The target is an antibiotic biosynthesis monooxygenase from Flavobacteriaceae.

Target sequence: MIMEIMVKFELSAQENHIENIKVFFEKILQDTRDFDGCTGAQVSRSEQNPDKIVLIEYWESDTHFQKYLDWRKQTGDFNTLGSMLTTDPDIQIFELITTA

Starting binder: MEEIKKLIDELKKYVKGMPVLDYKAWRLRKYIDEGPDDPEIIERANYAVDSLYKEVKEKGVSEEAIRLAERIRELIKKLQ

Predicted starting complex, target first:
Amino acid sequence: MIMEIMVKFELSAQENHIENIKVFFEKILQDTRDFDGCTGAQVSRSEQNPDKIVLIEYWESDTHFQKYLDWRKQTGDFNTLGSMLTTDPDIQIFELITTA
Amino acid sequence: MEEIKKLIDELKKYVKGMPVLDYKAWRLRKYIDEGPDDPEIIERANYAVDSLYKEVKEKGVSEEAIRLAERIRELIKKLQ
């Protein structure tokens, strides 16, 4: 059985890098939405902690997400993002729980 | 350094098909490839291996995967 998932990335921006991160996502986020199996992607910034950014992605399965991650590893985009963060992204996967 | 890389590559086999764990192992290996001469990179590697170890245990991947992650963490702590 294939379960639709939501993936949450929590990002901690380096000082003075918020605008660079915004430009970065403006450049790449549509490619994420267009990737096979992606059903949505949004990036948001915390009002209370302006260095905290949350990226939410929806995927038809964790297999689709794995293929996407493999692609992003090859493009170098993970390295570019990491250079603007103070720590590694926190990544959590949530499965749709069908309550019938 | 080469032992750490070998152990990470072995751990990757246990986490294949688990996207978050696969990503964490890939990034840890990347930090090891970029270090060991940069204290900031070693600090990031220490955080990365702690995160990887915690997730391997929480997911219950296998006893061997847990032992691998623990051994990798021990070796990385010695790099400081």

All structures and binding outcomes here are computed predictions, and none comes from an experiment.

## Y31R and R44K

What happens when the binder takes Y31R in its second helix and R44K in its third? Predicted affinity decreases, so the starting design remains the incumbent, the best design so far. Y31 packs against and hydrogen-bonds to target D88, while R44 hydrogen-bonds to the backbone of target L85, in the same loop. The mutant cannot be placed reliably, so either the lost ring or the lost guanidinium group could be responsible.

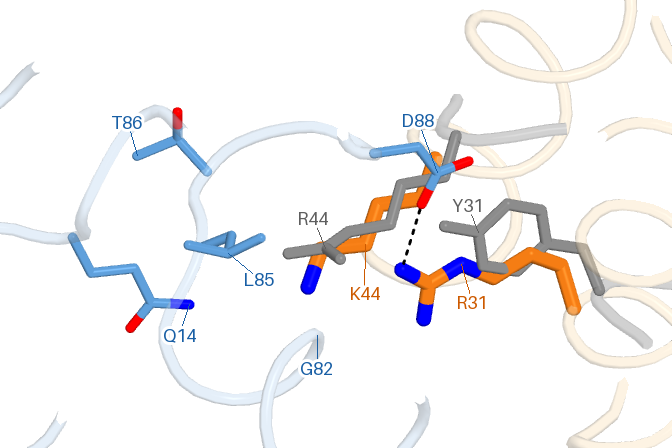
Y31R and R44K near target L85 and D88, with old side chains gray, new ones orange and target residues blue. Dashes in these pictures mark polar contacts in a single prediction; only those that persist from model to model count as bonds in the text.

## W26Y

Does W26Y, a smaller aromatic in the second helix, make a difference? Predicted affinity is essentially unchanged, and the incumbent stays. Tryptophan lies against target K73 and F78. Tyrosine keeps K73, loses F78 and adds a hydrogen bond to target N79, while binder Y23 picks up target P89. The gains plausibly offset the lost packing.

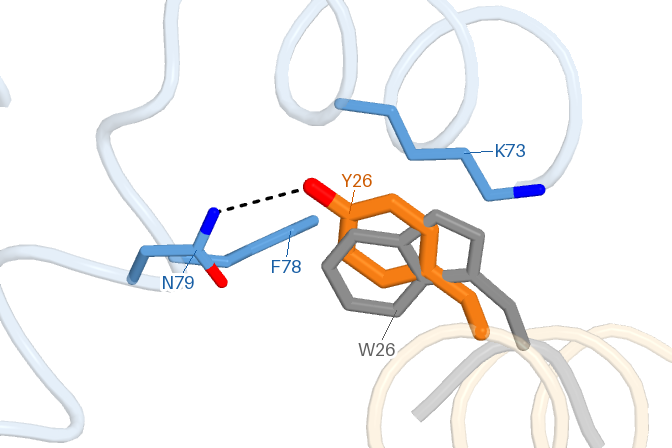
W26Y with target K73, F78 and N79.

## D22E and K30S

How does the second helix respond to D22E and K30S? This mutant is about as good a predicted binder as the incumbent and is not kept. D22 hydrogen-bonds to target Q66 and forms a salt bridge with K73, despite the like charge of nearby D70. Glutamate keeps the hydrogen bond and the repulsion but loses the bridge. Serine gives up K30's packing on target N79. Neither lost contact appears essential.

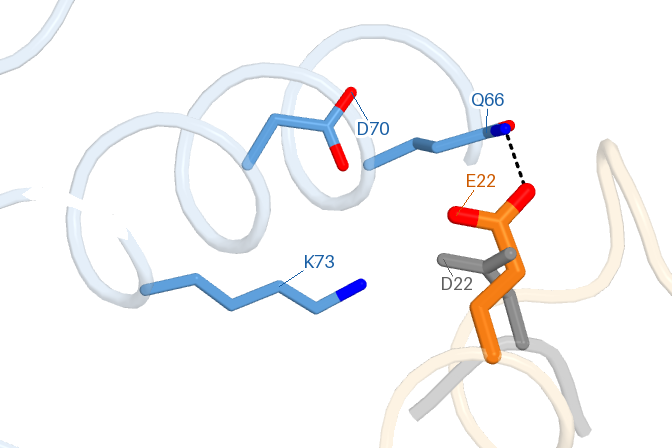
D22E with target Q66, D70 and K73.

## D22A and Y23E

What about the neighbouring substitutions D22A and Y23E? Predicted affinity falls sharply. Alanine cannot make D22's polar contacts, and glutamate puts a charge where Y23 rests on target F78 and I91. Burying a carboxylate on that hydrophobic patch is probably costly, though no dependable model of the complex emerges to show it.

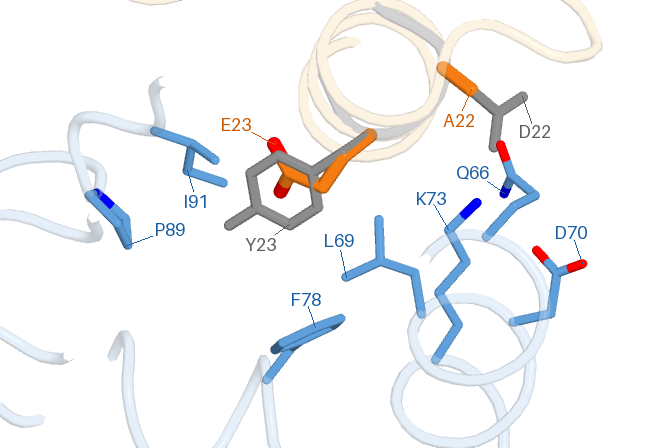
D22A and Y23E laid onto the earlier pose, near target Q66, K73, F78 and I91.

## D22Q and K30Y

Where does pairing D22Q with K30Y lead? The pair is predicted to weaken binding, and the binder's position becomes uncertain. Glutamine removes the repulsion from target D70 but also the attraction to K73, while tyrosine brings a bulky ring to the spot beside target N79. Either could account for the loss.

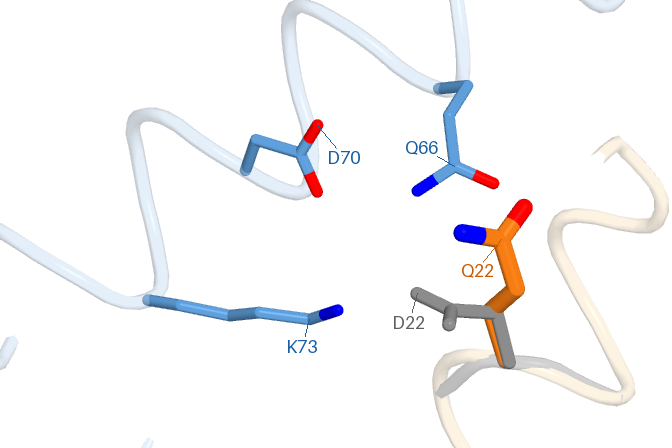
D22Q laid onto the earlier pose, with target Q66, D70 and K73.

## D22T and Y23K

How do D22T and Y23K fare together? The mutant is a much poorer predicted binder, with no trustworthy placement. Threonine cannot form D22's salt bridge, and lysine replaces the ring that covers target F78 and I91. Both signs of charge at position 23 now accompany large losses, suggesting a need for a nonpolar surface, although position 22 changes each time too.

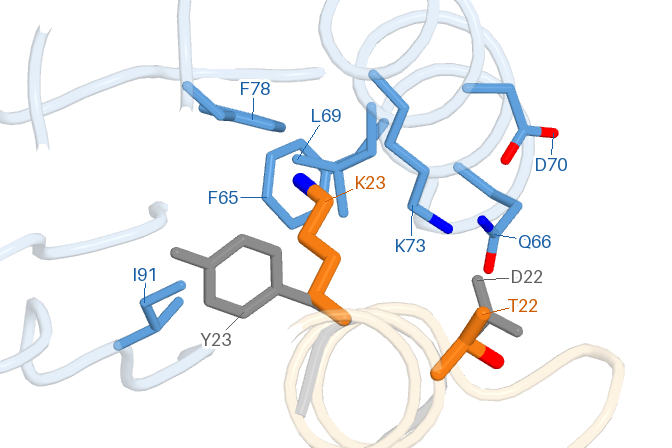
D22T and Y23K laid onto the earlier pose, near target Q66, K73, F78 and I91.

## R44L and A48V

What if the third helix becomes more hydrophobic through R44L and A48V? Predicted affinity is far lower. Leucine's side chain cannot donate R44's hydrogen bond to the backbone of target L85. A48 only grazes target D88, and a branched valine might crowd that loop. Without a reliable structure, both explanations remain conjecture.

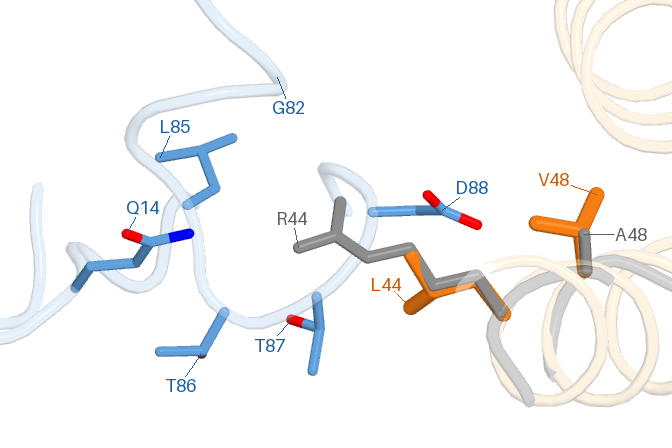
R44L and A48V laid onto the earlier pose, near target L85, T86, T87 and D88.

## R27Y and R44Q

What follows from replacing two arginines, with R27Y and R44Q? The substitutions are predicted to destabilize the complex, and its arrangement is unresolved. R27 lies against target D88 and forms a salt bridge that tyrosine cannot make. Glutamine can donate hydrogen bonds, but may be too short to reach the target backbone as R44 does.

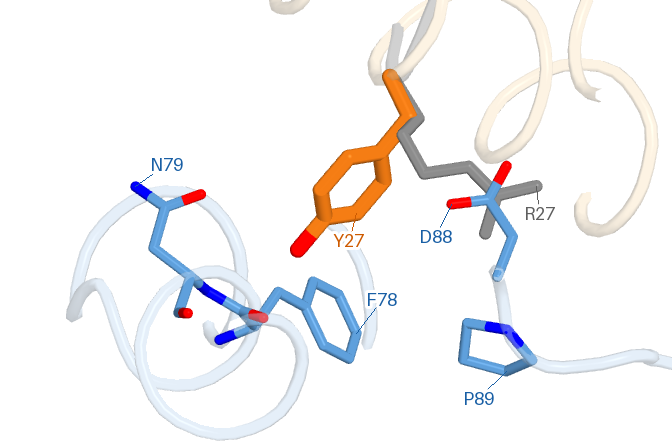
R27Y laid onto the earlier pose, with target N79, D88 and P89.

## D22Q and R44H

How does D22Q behave alongside R44H? Predicted affinity decreases, and the model settles on no clear binding mode. Position 22 loses the charge that pairs with target K73, and histidine lacks arginine's reach toward target L85. Every replacement of R44 so far accompanies a loss, which hints that arginine matters, but none is tested alone.

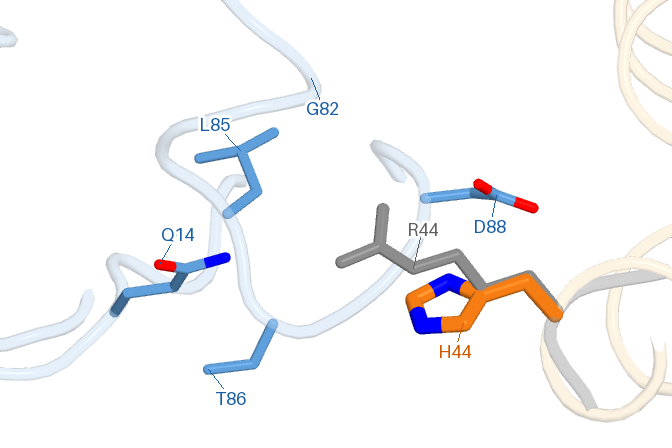
R44H laid onto the earlier pose, with target G82, L85 and D88.

## W26F

What does phenylalanine do at position 26, as W26F? It makes a poorer predicted binder, whose contacts cannot be read reliably. Phenylalanine offers less surface than tryptophan for target K73 and F78, and lacks the hydroxyl with which tyrosine reaches N79. A smaller ring here may need a polar group to compensate.

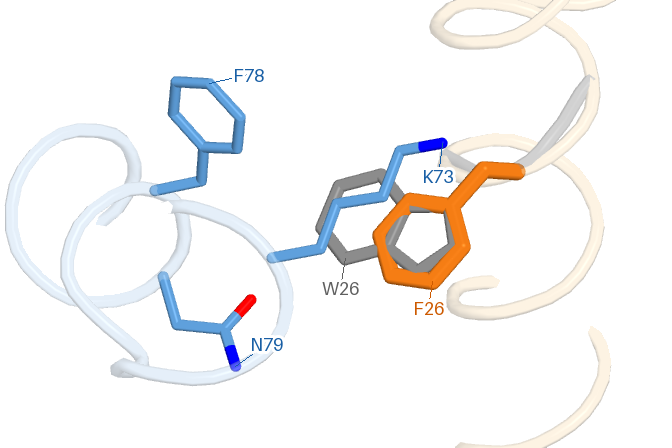
W26F laid onto the earlier pose, with target K73, F78 and N79.

## K30D

What comes of reversing a charge with K30D? Predicted affinity increases, and this mutant becomes the incumbent. Lysine merely rests against target N79, whereas aspartate hydrogen-bonds to it. Binder R44 also gains a hydrogen bond to the backbone of target G82. A short acceptor seems well matched to the asparagine, and may help seat the binder.

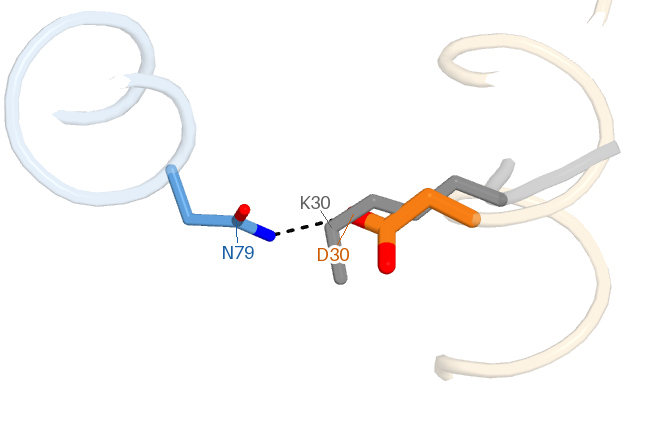
K30D with target N79.

## Y23F and W26Y

With D30 in place, what do Y23F and W26Y bring? They are predicted to strengthen binding, and both enter the incumbent. F23 covers target F78, P89 and I91 just as Y23 does, without a hydroxyl that this nonpolar patch may not need. Y26 keeps tryptophan's packing on target K73 and F78 and adds a hydrogen bond to N79. W26Y alone is neutral in the starting design, but the background now differs, so neither substitution can claim the gain.

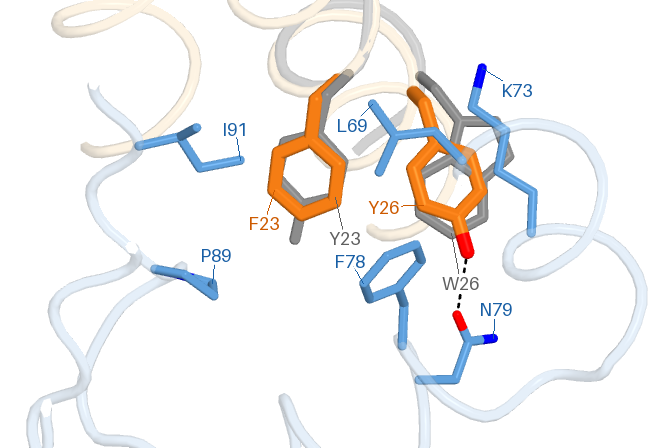
Y23F and W26Y with target K73, F78, N79, P89 and I91.

## F23N and R27I

What is the effect of F23N with R27I? Predicted affinity drops steeply, leaving no credible docked structure. Asparagine puts a small polar group where F23 covers the target's hydrophobic patch. Isoleucine can make neither R27's salt bridge to target D88 nor the hydrogen bond it has in this incumbent to N79. Each position probably now has the opposite of the chemistry it needs.

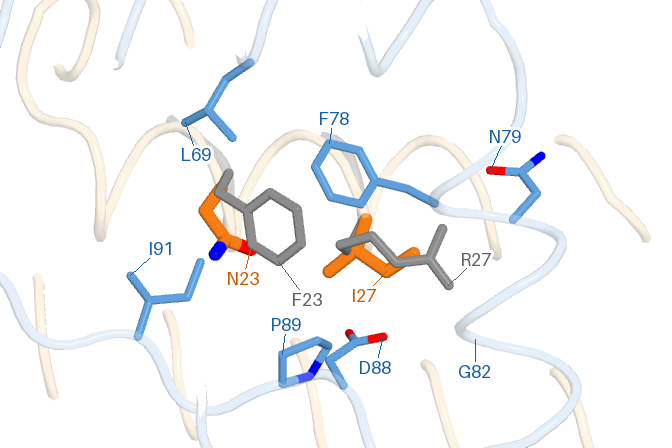
F23N and R27I laid onto the earlier pose, near target F78, N79, D88 and I91.

## E40V

Does E40V, in the third helix, matter? Predicted affinity stays about level, and the incumbent keeps E40. Neither glutamate nor valine holds a lasting contact with the target, which probably explains the indifference.

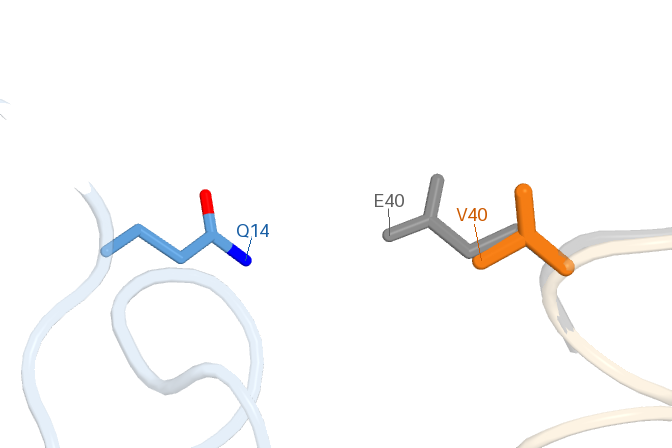
E40V with target Q14.

## F23L

Can an aliphatic side chain serve at position 23, as F23L? Predicted affinity is lower. Phenylalanine spans target F78, P89 and I91, while leucine keeps F78, picks up L69 and loses the other two. This single substitution suggests that hydrophobicity is not enough, and that a broad ring is needed to span the patch.

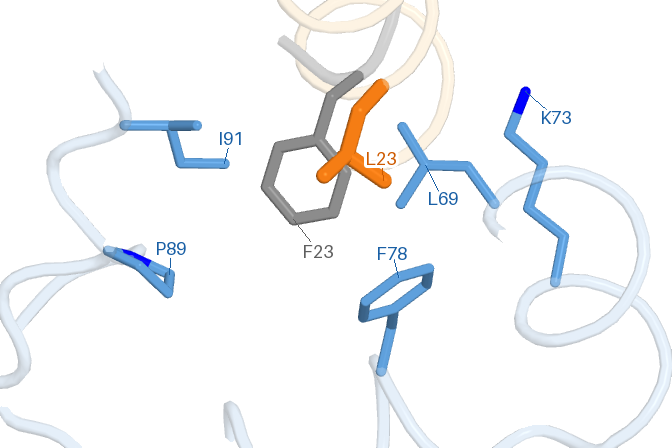
F23L with target L69, F78, P89 and I91.

## V20L and D22H

How does the complex take V20L and D22H? They are predicted to destabilize it severely, and the binder has no well-defined position. V20 sits on target strand residues I91 and I93, where a longer leucine may not fit. Histidine replaces the carboxylate that engages target Q66 and K73. The two effects cannot be separated.

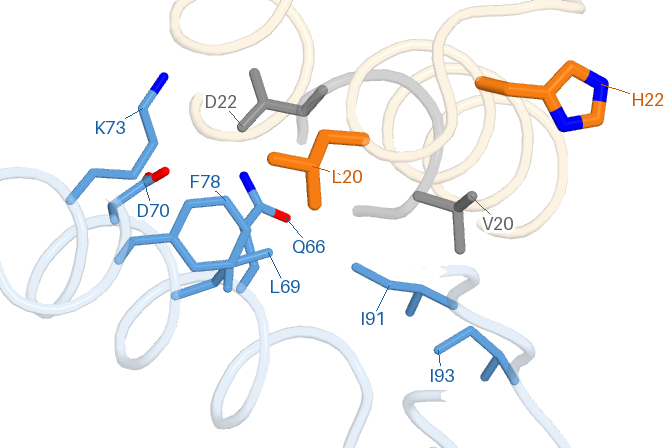
V20L and D22H with target Q66, K73, I91 and I93.

## P19K and R27M

What do P19K and R27M do together? The result is a far poorer predicted binder with an uncertain orientation. P19 nestles against target F65, Q66 and I93, a largely nonpolar site that probably suits a compact ring better than a long, charged lysine. Methionine keeps much of R27's length but cannot form its salt bridge to target D88.

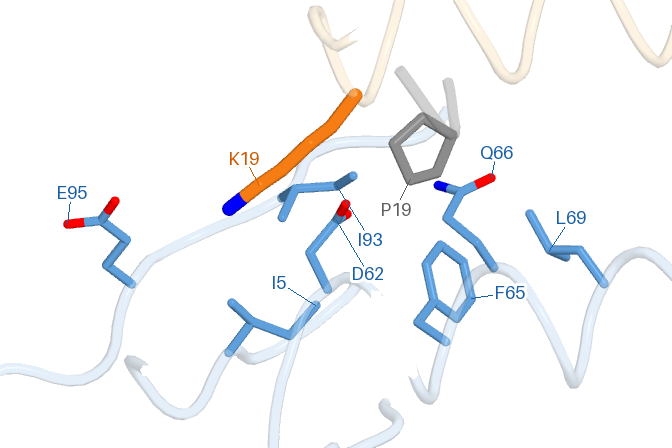
P19K with target F65, Q66 and I93.

## V20I and R27Q

And what of V20I combined with R27Q? Predicted affinity decreases greatly, and no convincing complex is modelled. Isoleucine adds one carbon against target I91 and I93, while glutamine removes the charge facing target D88. A tight fit at position 20 and a lost salt bridge are both plausible causes, and this mutant cannot distinguish them.

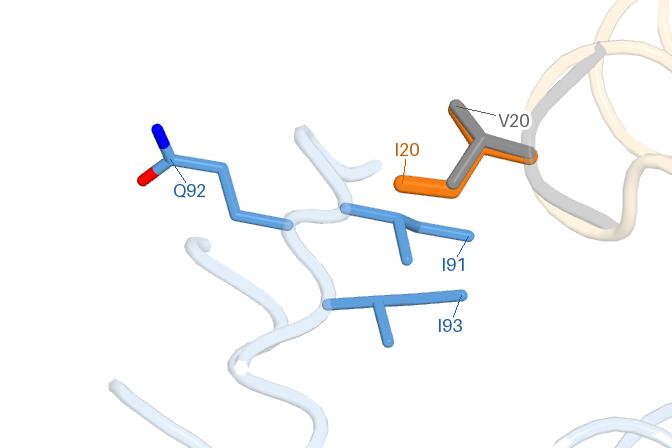
V20I laid onto the earlier pose, with target I91, Q92 and I93.

## Y31H and Y47Q

What happens when two tyrosines change, through Y31H and Y47Q? Predicted affinity is higher, and both substitutions join the incumbent. H31 preserves tyrosine's packing and hydrogen bond with target D88. Y47, in the third helix, packs on target T87, whereas Q47 only brushes T86 and T87. Binder R44 now lies against both threonines and gains a salt bridge to D88. Smaller neighbours may give the arginine room, though neither substitution is tested separately.

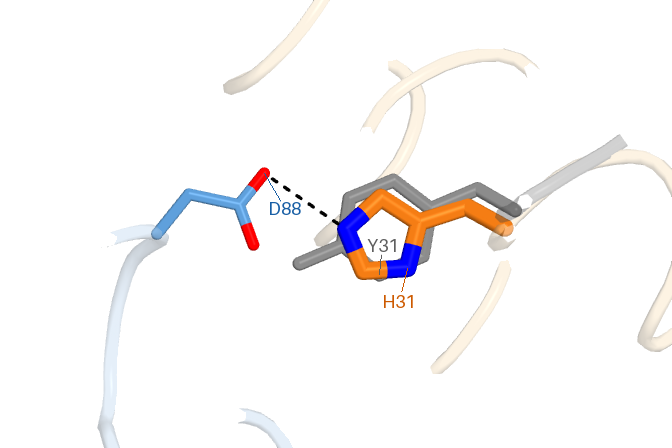
Y31H with target D88.

## What this target wants

The best design overall carries Y23F, W26Y, K30D, Y31H and Y47Q, and its predicted affinity is far higher than that of the starting design.

Final binder: MEEIKKLIDELKKYVKGMPVLDFKAYRLRDHIDEGPDDPEIIERANQAVDSLYKEVKEKGVSEEAIRLAERIRELIKKLQ

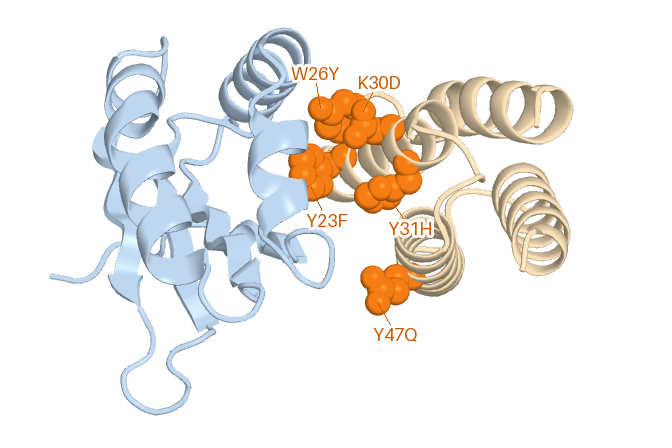
The final complex, with the target pale blue, the binder pale orange and side chains that differ from the start as orange spheres.

The predictions favor a binder whose second helix supplies a hydrophobic centre. Compact P19 meets target F65, Q66 and I93, V20 meets I91 and I93, and an aromatic ring at 23 spans F78, P89 and I91. Position 26 suits tryptophan or tyrosine against target K73 and F78, although tyrosine's hydrogen bond to N79 does not persist in the final model.

Around that centre, they favor matched polar groups: an acid at binder position 22 for target Q66 and K73, and aspartate at 30 for N79. Target D88 is a hub, forming salt bridges with binder R27 and R44 and a hydrogen bond with H31. R44 also reaches the target backbone at G82 and L85 and packs on T86 and T87.

The predictions argue most directly against leucine at 23 and phenylalanine at 26. On the weaker evidence of paired substitutions, they also disfavor charged or small polar residues at 23, lysine at 19, larger side chains at 20, removing the acid at 22, and replacing either R27 or R44.